# Designing a minibinder against an SRPBCC family protein

The target is an SRPBCC family protein from Georgenia.

Target sequence: MTGEVDVRRPVEVVFAYVADQRNEPRYNPQMLWAEKVTPGPIGVGTRFHQQMRMPGRGGRMGSQLIGFDPPASLALRSHLTWMDTVGTLTFAAAGDGTRLSWDWQVRFRGPARLLTPLLLAVGRRQERTTWEGLRRHLEEPGT

Starting binder: SDLTEEEKEELRNALKYHWEQFKGSEEGREEAKRILEKMLEGLPPELAEFLRRAQEEFVREDQ

This is the structural model for those sequences.
Amino acid sequence: MTGEVDVRRPVEVVFAYVADQRNEPRYNPQMLWAEKVTPGPIGVGTRFHQQMRMPGRGGRMGSQLIGFDPPASLALRSHLTWMDTVGTLTFAAAGDGTRLSWDWQVRFRGPARLLTPLLLAVGRRQERTTWEGLRRHLEEPGT
Amino acid sequence: SDLTEEEKEELRNALKYHWEQFKGSEEGREEAKRILEKMLEGLPPELAEFLRRAQEEFVREDQ
Repeated sequence: MTGEVDVRRPVEVVFAYVADQRNEPRYNPQMLWAEKVTPGPIGVGTRFHQQMRMPGRGGRMGSQLIGFDPPASLALRSHLTWMDTVGTLTFAAAGDGTRLSWDWQVRFRGPARLLTPLLLAVGRRQERTTWEGLRRHLEEPGT
Repeated sequence: SDLTEEEKEELRNALKYHWEQFKGSEEGREEAKRILEKMLEGLPPELAEFLRRAQEEFVREDQ
């Protein structure tokens, strides 16, 4: 699952904002809250806990940075009750702005695997919505 | 299908999650229904009926 978006902000700004996943609720309406659960600066091994907007009792998520190469790339994995995700975000200078690209591998667990085509469609839409939301958020005056 | 009641509820919740992502526009609602109908063709009839009823409930709740 791949895609890209251009953000009219410097690469170091976009990288730092995205690397701190506590910022994600500000631009992803499907994430209700996020917290950093490891001490120290953000880097490889940093973990976050999140609550996604989901029906039923699902939606508690955990994530961990498994690669950290500022300002160029992040690698992370995340775990939800019926879904695991692993992959990379890359940040390239594009004029005075940034091209953010994502490359995710998604694996479903349990009975949700029966709905794989439908849930992949959700994933593709969700990623586009999230990163277009980031673009709008960071391009707003005063951010 | 030999799914437990808990597993059926997990499927219902995953289907609701899908609906919630697509329901915000007419195009999205039509796409969600098309994808579900295509997927149901590959499932056991009892499970397909369960999921179809769940989708109809989600649609009705949003009217």

All structures here, and every verdict on whether binding rises, falls or holds, come from computation rather than measurement.

## A to S at position 14, K to R at 16, L to A at 51

Do these mutations render the binder less effective? Yes, it is predicted to be far less effective. Originally, binder K16 rests against target P55, while A14 in helix 1 and L51 in helix 3 graze target L115. The variant cannot be placed reliably on the target, so the cause is unclear.

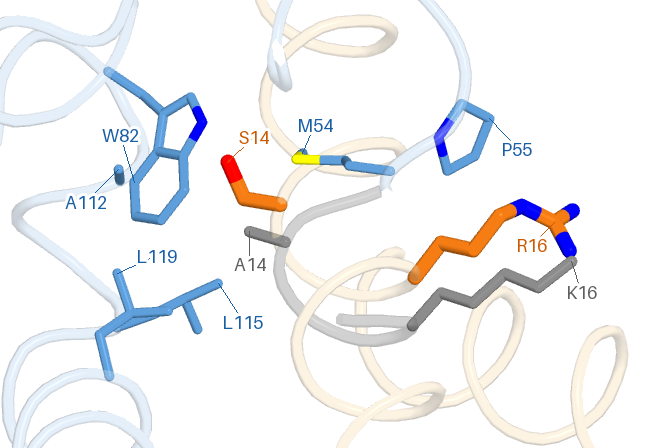
Positions 14 (A to S) and 16 (K to R) near target P55, L115 and L119, with old side chains gray, new ones orange and target residues blue. Dashes in these pictures mark polar contacts in a single prediction; the text follows the consensus of the predictions, so the two can differ.

## E to Q at position 7, L to A at 11, H to D at 18

Is binding impaired by this trio in helix 1? Yes, severely in the prediction, and no dependable complex emerges. The original E7 and L11 meet target P111, and H18 covers target L118 and V122. Trimming a leucine and putting charge against nonpolar residues could both contribute.

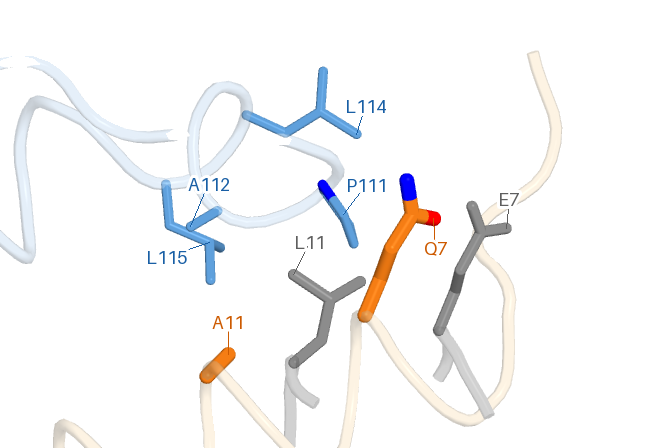
L to A at 11 and E to Q at 7, beside target P111 and L115.

## L to T at position 3

Is this variant worse at binding than the parent sequence? Yes, it is predicted to be worse, and its placement is uncertain. Binder L3 sits in a loop and only brushes target L114, which hardly explains the loss.

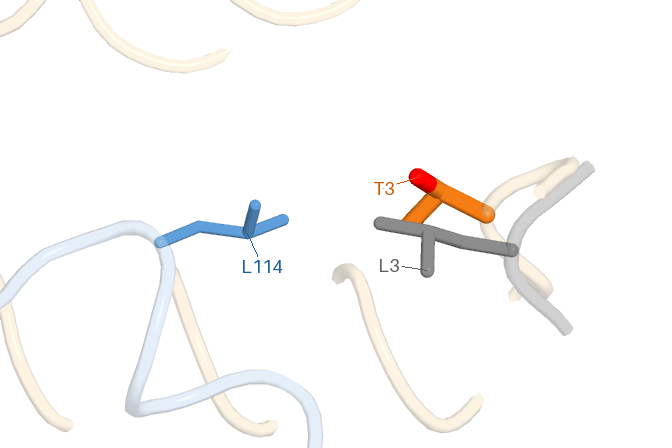
L to T at 3, near target L114.

## L to F at position 3, K to L at 16, Y to F at 17

Is complex formation favored or disfavored here? Strongly disfavored, by prediction. In the parent sequence, K16 and Y17 share target P55, and Y17 also meets target M54, W82 and V122. The variant finds no convincing fit, so no mutation can be singled out.

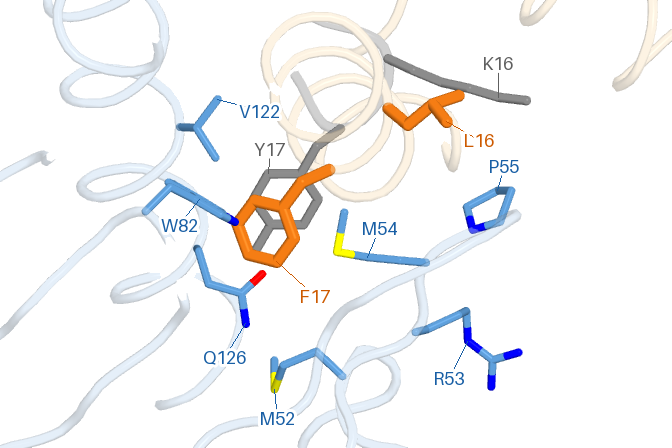
Y to F at 17 and K to L at 16, near target M54, P55 and W82.

## I to M at position 35

Frankly, is methionine here bad news? No, good news: predicted binding rises sharply. In helix 2, I35 contacts target L118, whereas M35 reaches A121 too, and binder L51 settles against target L115. The longer, flexible side chain may fit this nonpolar helix surface better. This design becomes the parent sequence.

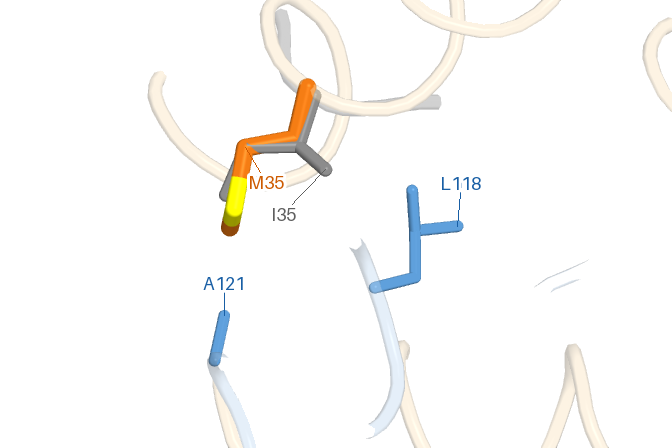
I to M at 35, with target L118 and A121.

## N to D at position 13, A to L at 14, M to L at 39

Do these mutations make the binder less effective? No, it is predicted to be more effective. Binder A14 only skims the target, but L14 nestles against target W82, A112 and L119. L39 adds target L114 to the L115, P117 and L118 that M39 covers. D13 keeps target P55, while binder L51 loses its hold on L115.

Fuller hydrophobic burial is a plausible explanation, though no mutation is tested alone. All three carry forward into the new parent sequence.

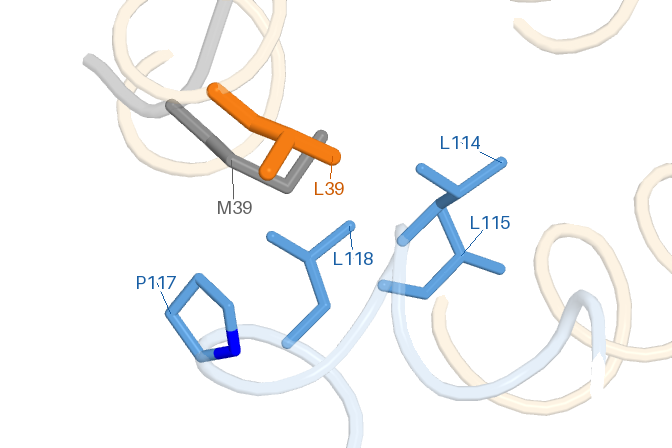
M to L at 39, with target L114, L115, P117 and L118.

## L to Q at position 15

Is binding impaired by glutamine here? No, predicted binding is preserved. Binder L15 grazes target L115 and L118, and Q15 grazes only L115. Such a marginal position seems to tolerate polarity, even as binder M35 slips off target L118. Without a gain, the parent sequence stays.

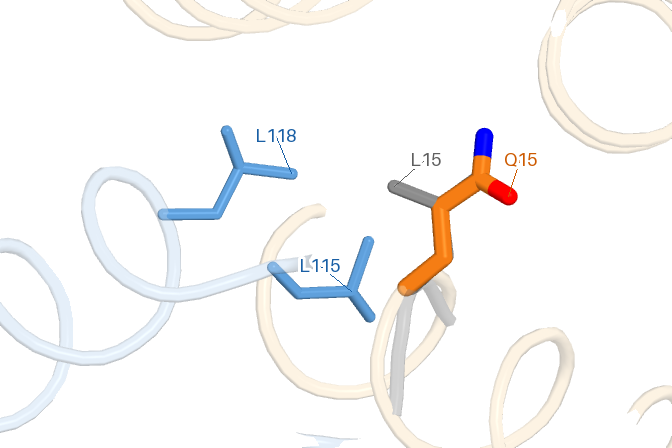
L to Q at 15, near target L115 and L118.

## Q to N at position 21, E to P at 26, K to R at 38

Is this design worse than the parent sequence? No, their predicted binding is comparable. The shorter amide of binder N21 keeps Q21's contact with target V122 and hydrogen bond to Q126, and adds a backbone hydrogen bond with target R125. Positions 26 and 38, in helix 2, never steadily engage the target.

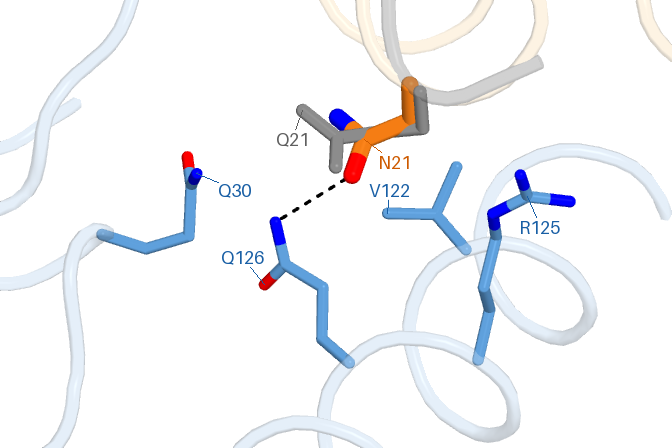
Q to N at 21, with target V122, R125 and Q126.

## E to D at position 10, L to I at 14, L to A at 39

Is complex formation favored or disfavored by this set? Heavily disfavored in the model. Binder D10 trades target P111 for a salt bridge with R57, and I14 keeps the leucine's partners while adding L115. A39, however, all but abandons the target's L114–L118 patch, and binder Y17 leaves target W82. Lost nonpolar cover may outweigh the new charge pair.

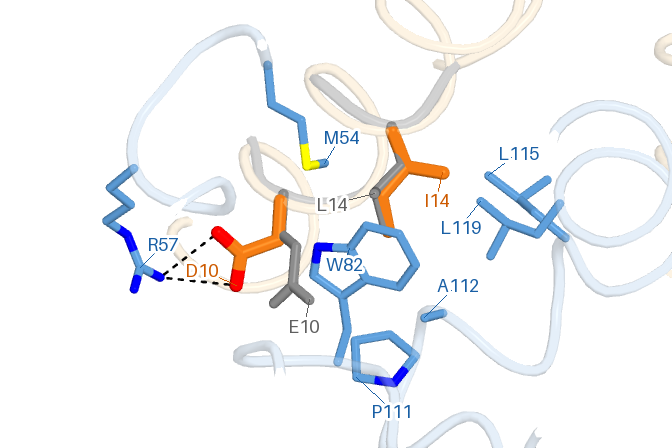
L to I at 14 and E to D at 10, near target R57, W82 and P111.

## E to R at position 10

Is reversing this charge bad news? No, the prediction is neutral. Binder E10 leans on target P111, which R10 merely brushes. Proline offers no charge to pair with, so the sign may matter little.

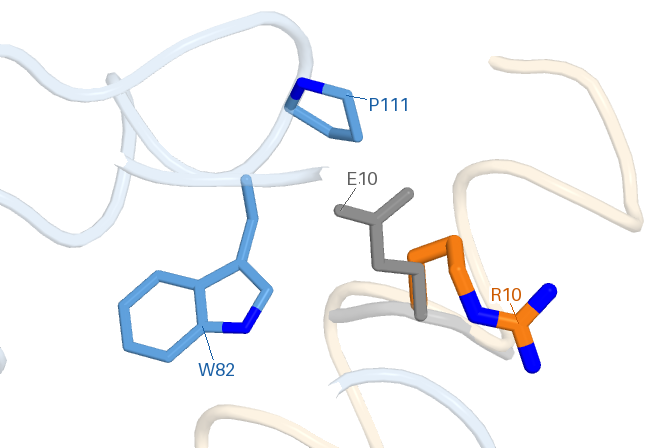
E to R at 10, near target W82 and P111.

## M to D at position 35, L to Q at 36, L to I at 39

Do these helix 2 mutations leave the binder less effective? No, it is expected to be about equally effective. D35 gives up target A121 and, like Q36, only skims L118. I39 holds target P117 and L118 but loses L114 and L115, while binder L43 picks up L114. That may compensate, and the result suggests M35 is not indispensable in this setting.

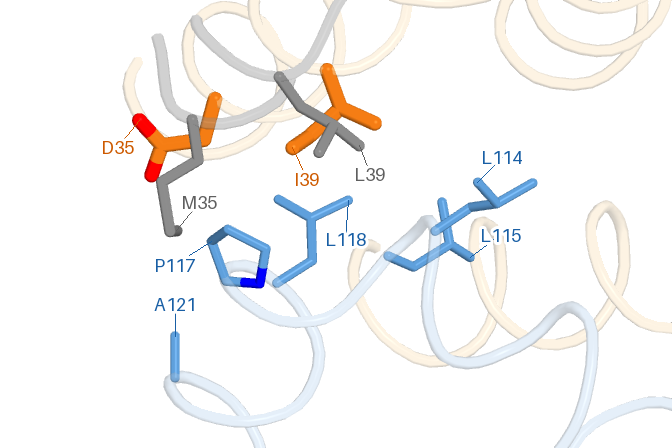
L to I at 39 and M to D at 35, along target L114, L118 and A121.

## L to Y at position 11, L to W at 14, L to W at 39

Is binding impaired by these aromatics? Yes, predicted binding falls steeply. Y11 and W39 keep the leucines' partners, W39 hydrogen-bonds to the backbone of target L114, and W14 swaps target A112 for M54 and L115. Yet binder E7 loses target P111, and D13 and K16 lose target P55. The bulky rings may lever helix 1 out of place.

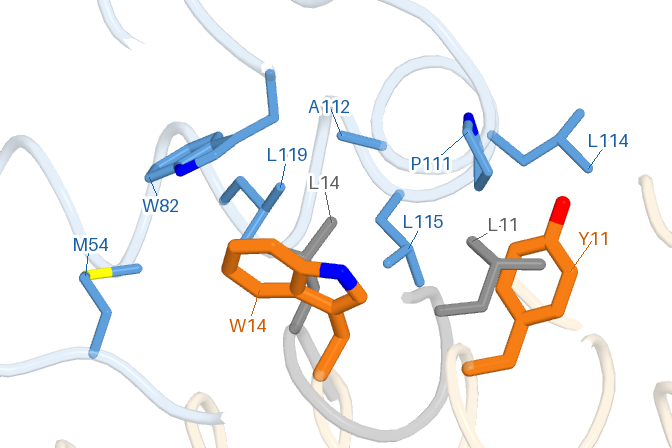
L to W at 14 and L to Y at 11, among target M54, W82, P111 and L115.

## E to K at position 10

Does the lysine variant bind worse than the parent sequence? No, they are computed to be comparable. Like arginine, K10 loosens the contact with target P111, apparently at little cost.

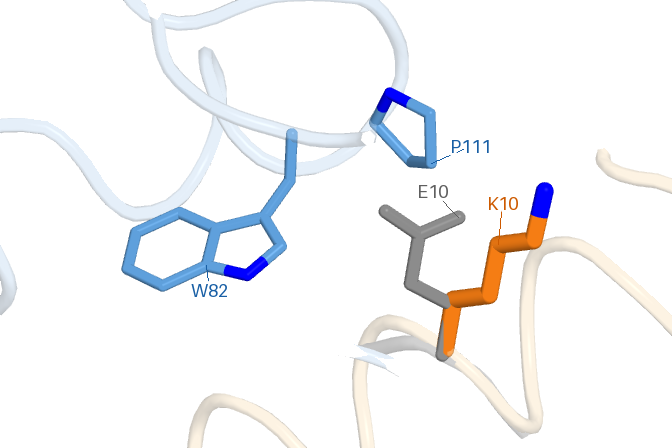
E to K at 10, near target W82 and P111.

## L to V at position 15

Does valine favor or disfavor complex formation? Neither, according to the prediction. V15 sits more firmly on target L115 than leucine does, and binder L14 joins it. Binder L11 and M35 lose target L114 and L118 respectively, perhaps offsetting this.

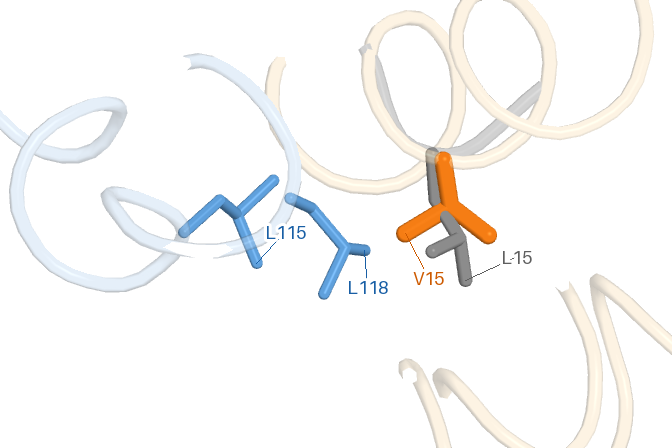
V replacing L at 15, beside target L115 and L118.

## D to L at position 13, Q to S at 21, F to Q at 22

Is this combination bad news? Yes, predicted binding suffers. Binder S21 moves to target Q30, losing V122 and the hydrogen bond to Q126. Q22 keeps target V122 and R125 but drops A121, and both L13 and K16 fall away from target P55. Binder L14 and L15 gain nonpolar contacts, but these apparently cannot make up the loss.

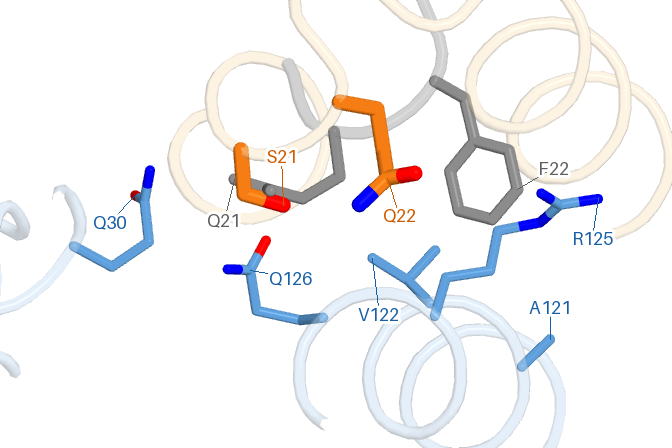
Q to S at 21 and F to Q at 22, near target Q30, A121, V122 and Q126.

## H to F at position 18

Does phenylalanine render the binder less effective? No, it is predicted to work about as well. Either ring covers target L118 and V122, though with F18, binder M35 loses L118. Extra hydrophobicity brings no evident benefit.

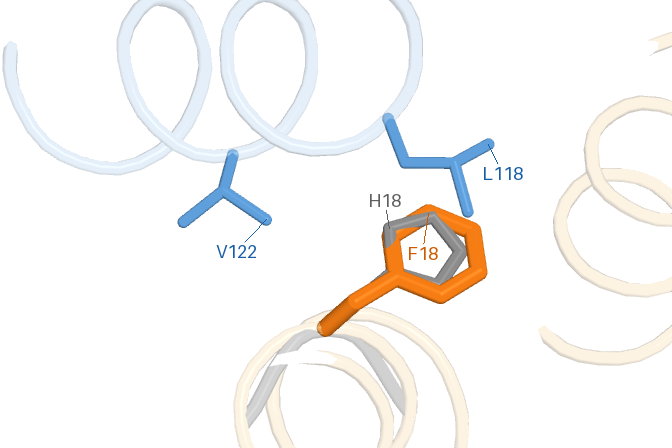
H to F at 18, against target L118 and V122.

## L to A at position 11

Is binding impaired by alanine alone? No, it is preserved in the model. Binder L11 lies against target P111, L114 and L115, while A11 just skims P111 and L115. This parent sequence can apparently spare those contacts, although the starting binder may differ.

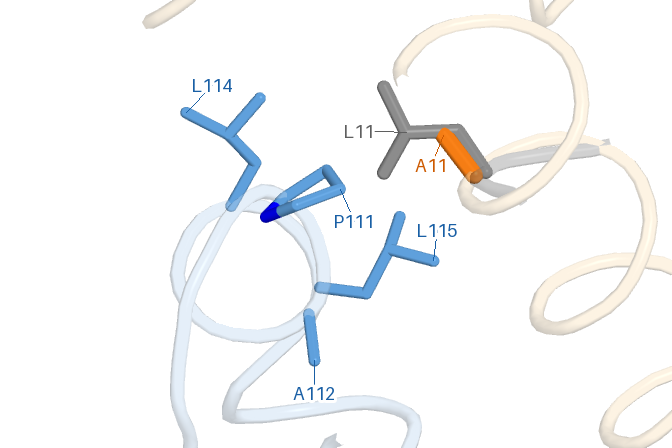
L to A at 11, near target P111, L114 and L115.

## L to M at position 11

Is the methionine variant worse than the parent sequence? No, the predictions are comparable. M11 retains the leucine's partners, as a similarly sized nonpolar residue might, and binder L14 adds target L115.

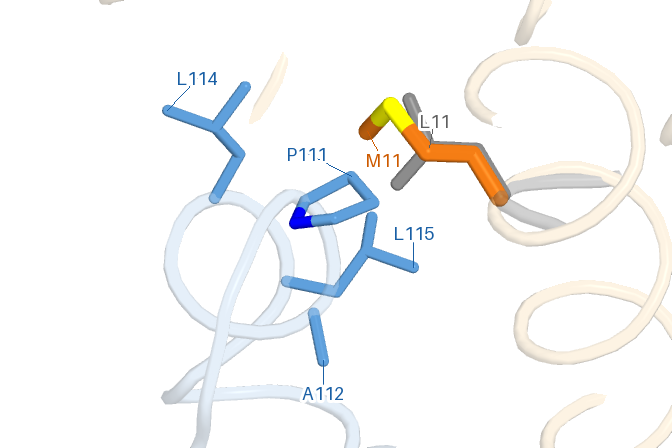
L to M at 11, beside target P111, L114 and L115.

## Y to F at position 17

Does removing this hydroxyl favor or disfavor the complex? Neither; predicted formation is unaffected. Binder F17 loses the hydrogen bond to target Q126 but still meets M54, P55, W82 and V122. The ring seems to matter more than the hydroxyl.

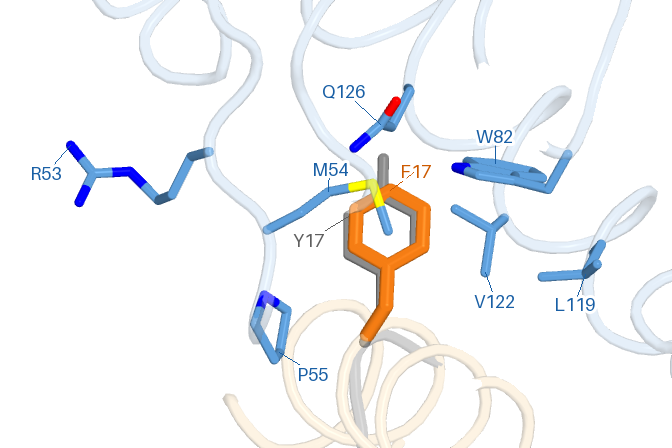
Y to F at 17, among target M54, P55, W82 and Q126.

## What does this target want from a binder?

The best design combines I to M at position 35 with N to D at 13, A to L at 14 and M to L at 39. Its interface is confidently modelled, and its predicted binding far exceeds the starting binder's.

Final sequence: SDLTEEEKEELRDLLKYHWEQFKGSEEGREEAKRMLEKLLEGLPPELAEFLRRAQEEFVREDQ

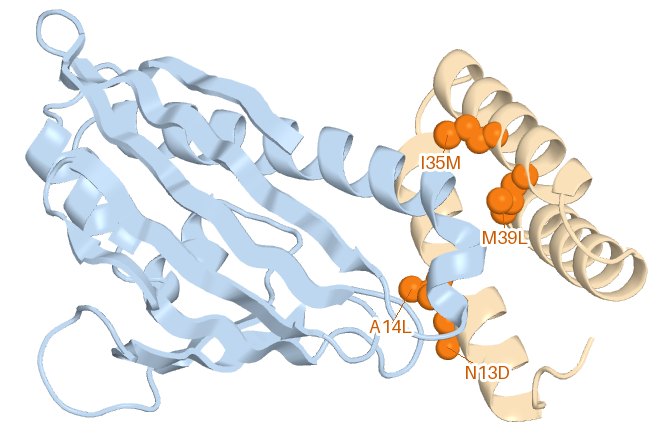
The whole final complex, with the target pale blue, the binder pale orange and side chains that differ from the start as orange spheres.

The predictions favor medium-sized nonpolar side chains along the target's L114–V122 stretch and against W82: leucine at binder position 14, leucine or perhaps isoleucine at 39, and methionine over isoleucine at 35. Rings suit 17 and 18, with F22 beside them and an amide at 21 reaching target Q126. The best design also keeps binder positions 13 and 16 against target P55. Positions 10, 11 and 15 accept varied single mutations without predicted gain.

The predictions discourage threonine at 3, seen in the starting binder. They also discourage combinations that crowd 11, 14 and 39 with aromatics, shrink 39 to alanine, or strip both the amide at 21 and the ring at 22, although the individual mutations in those sets are not tested separately.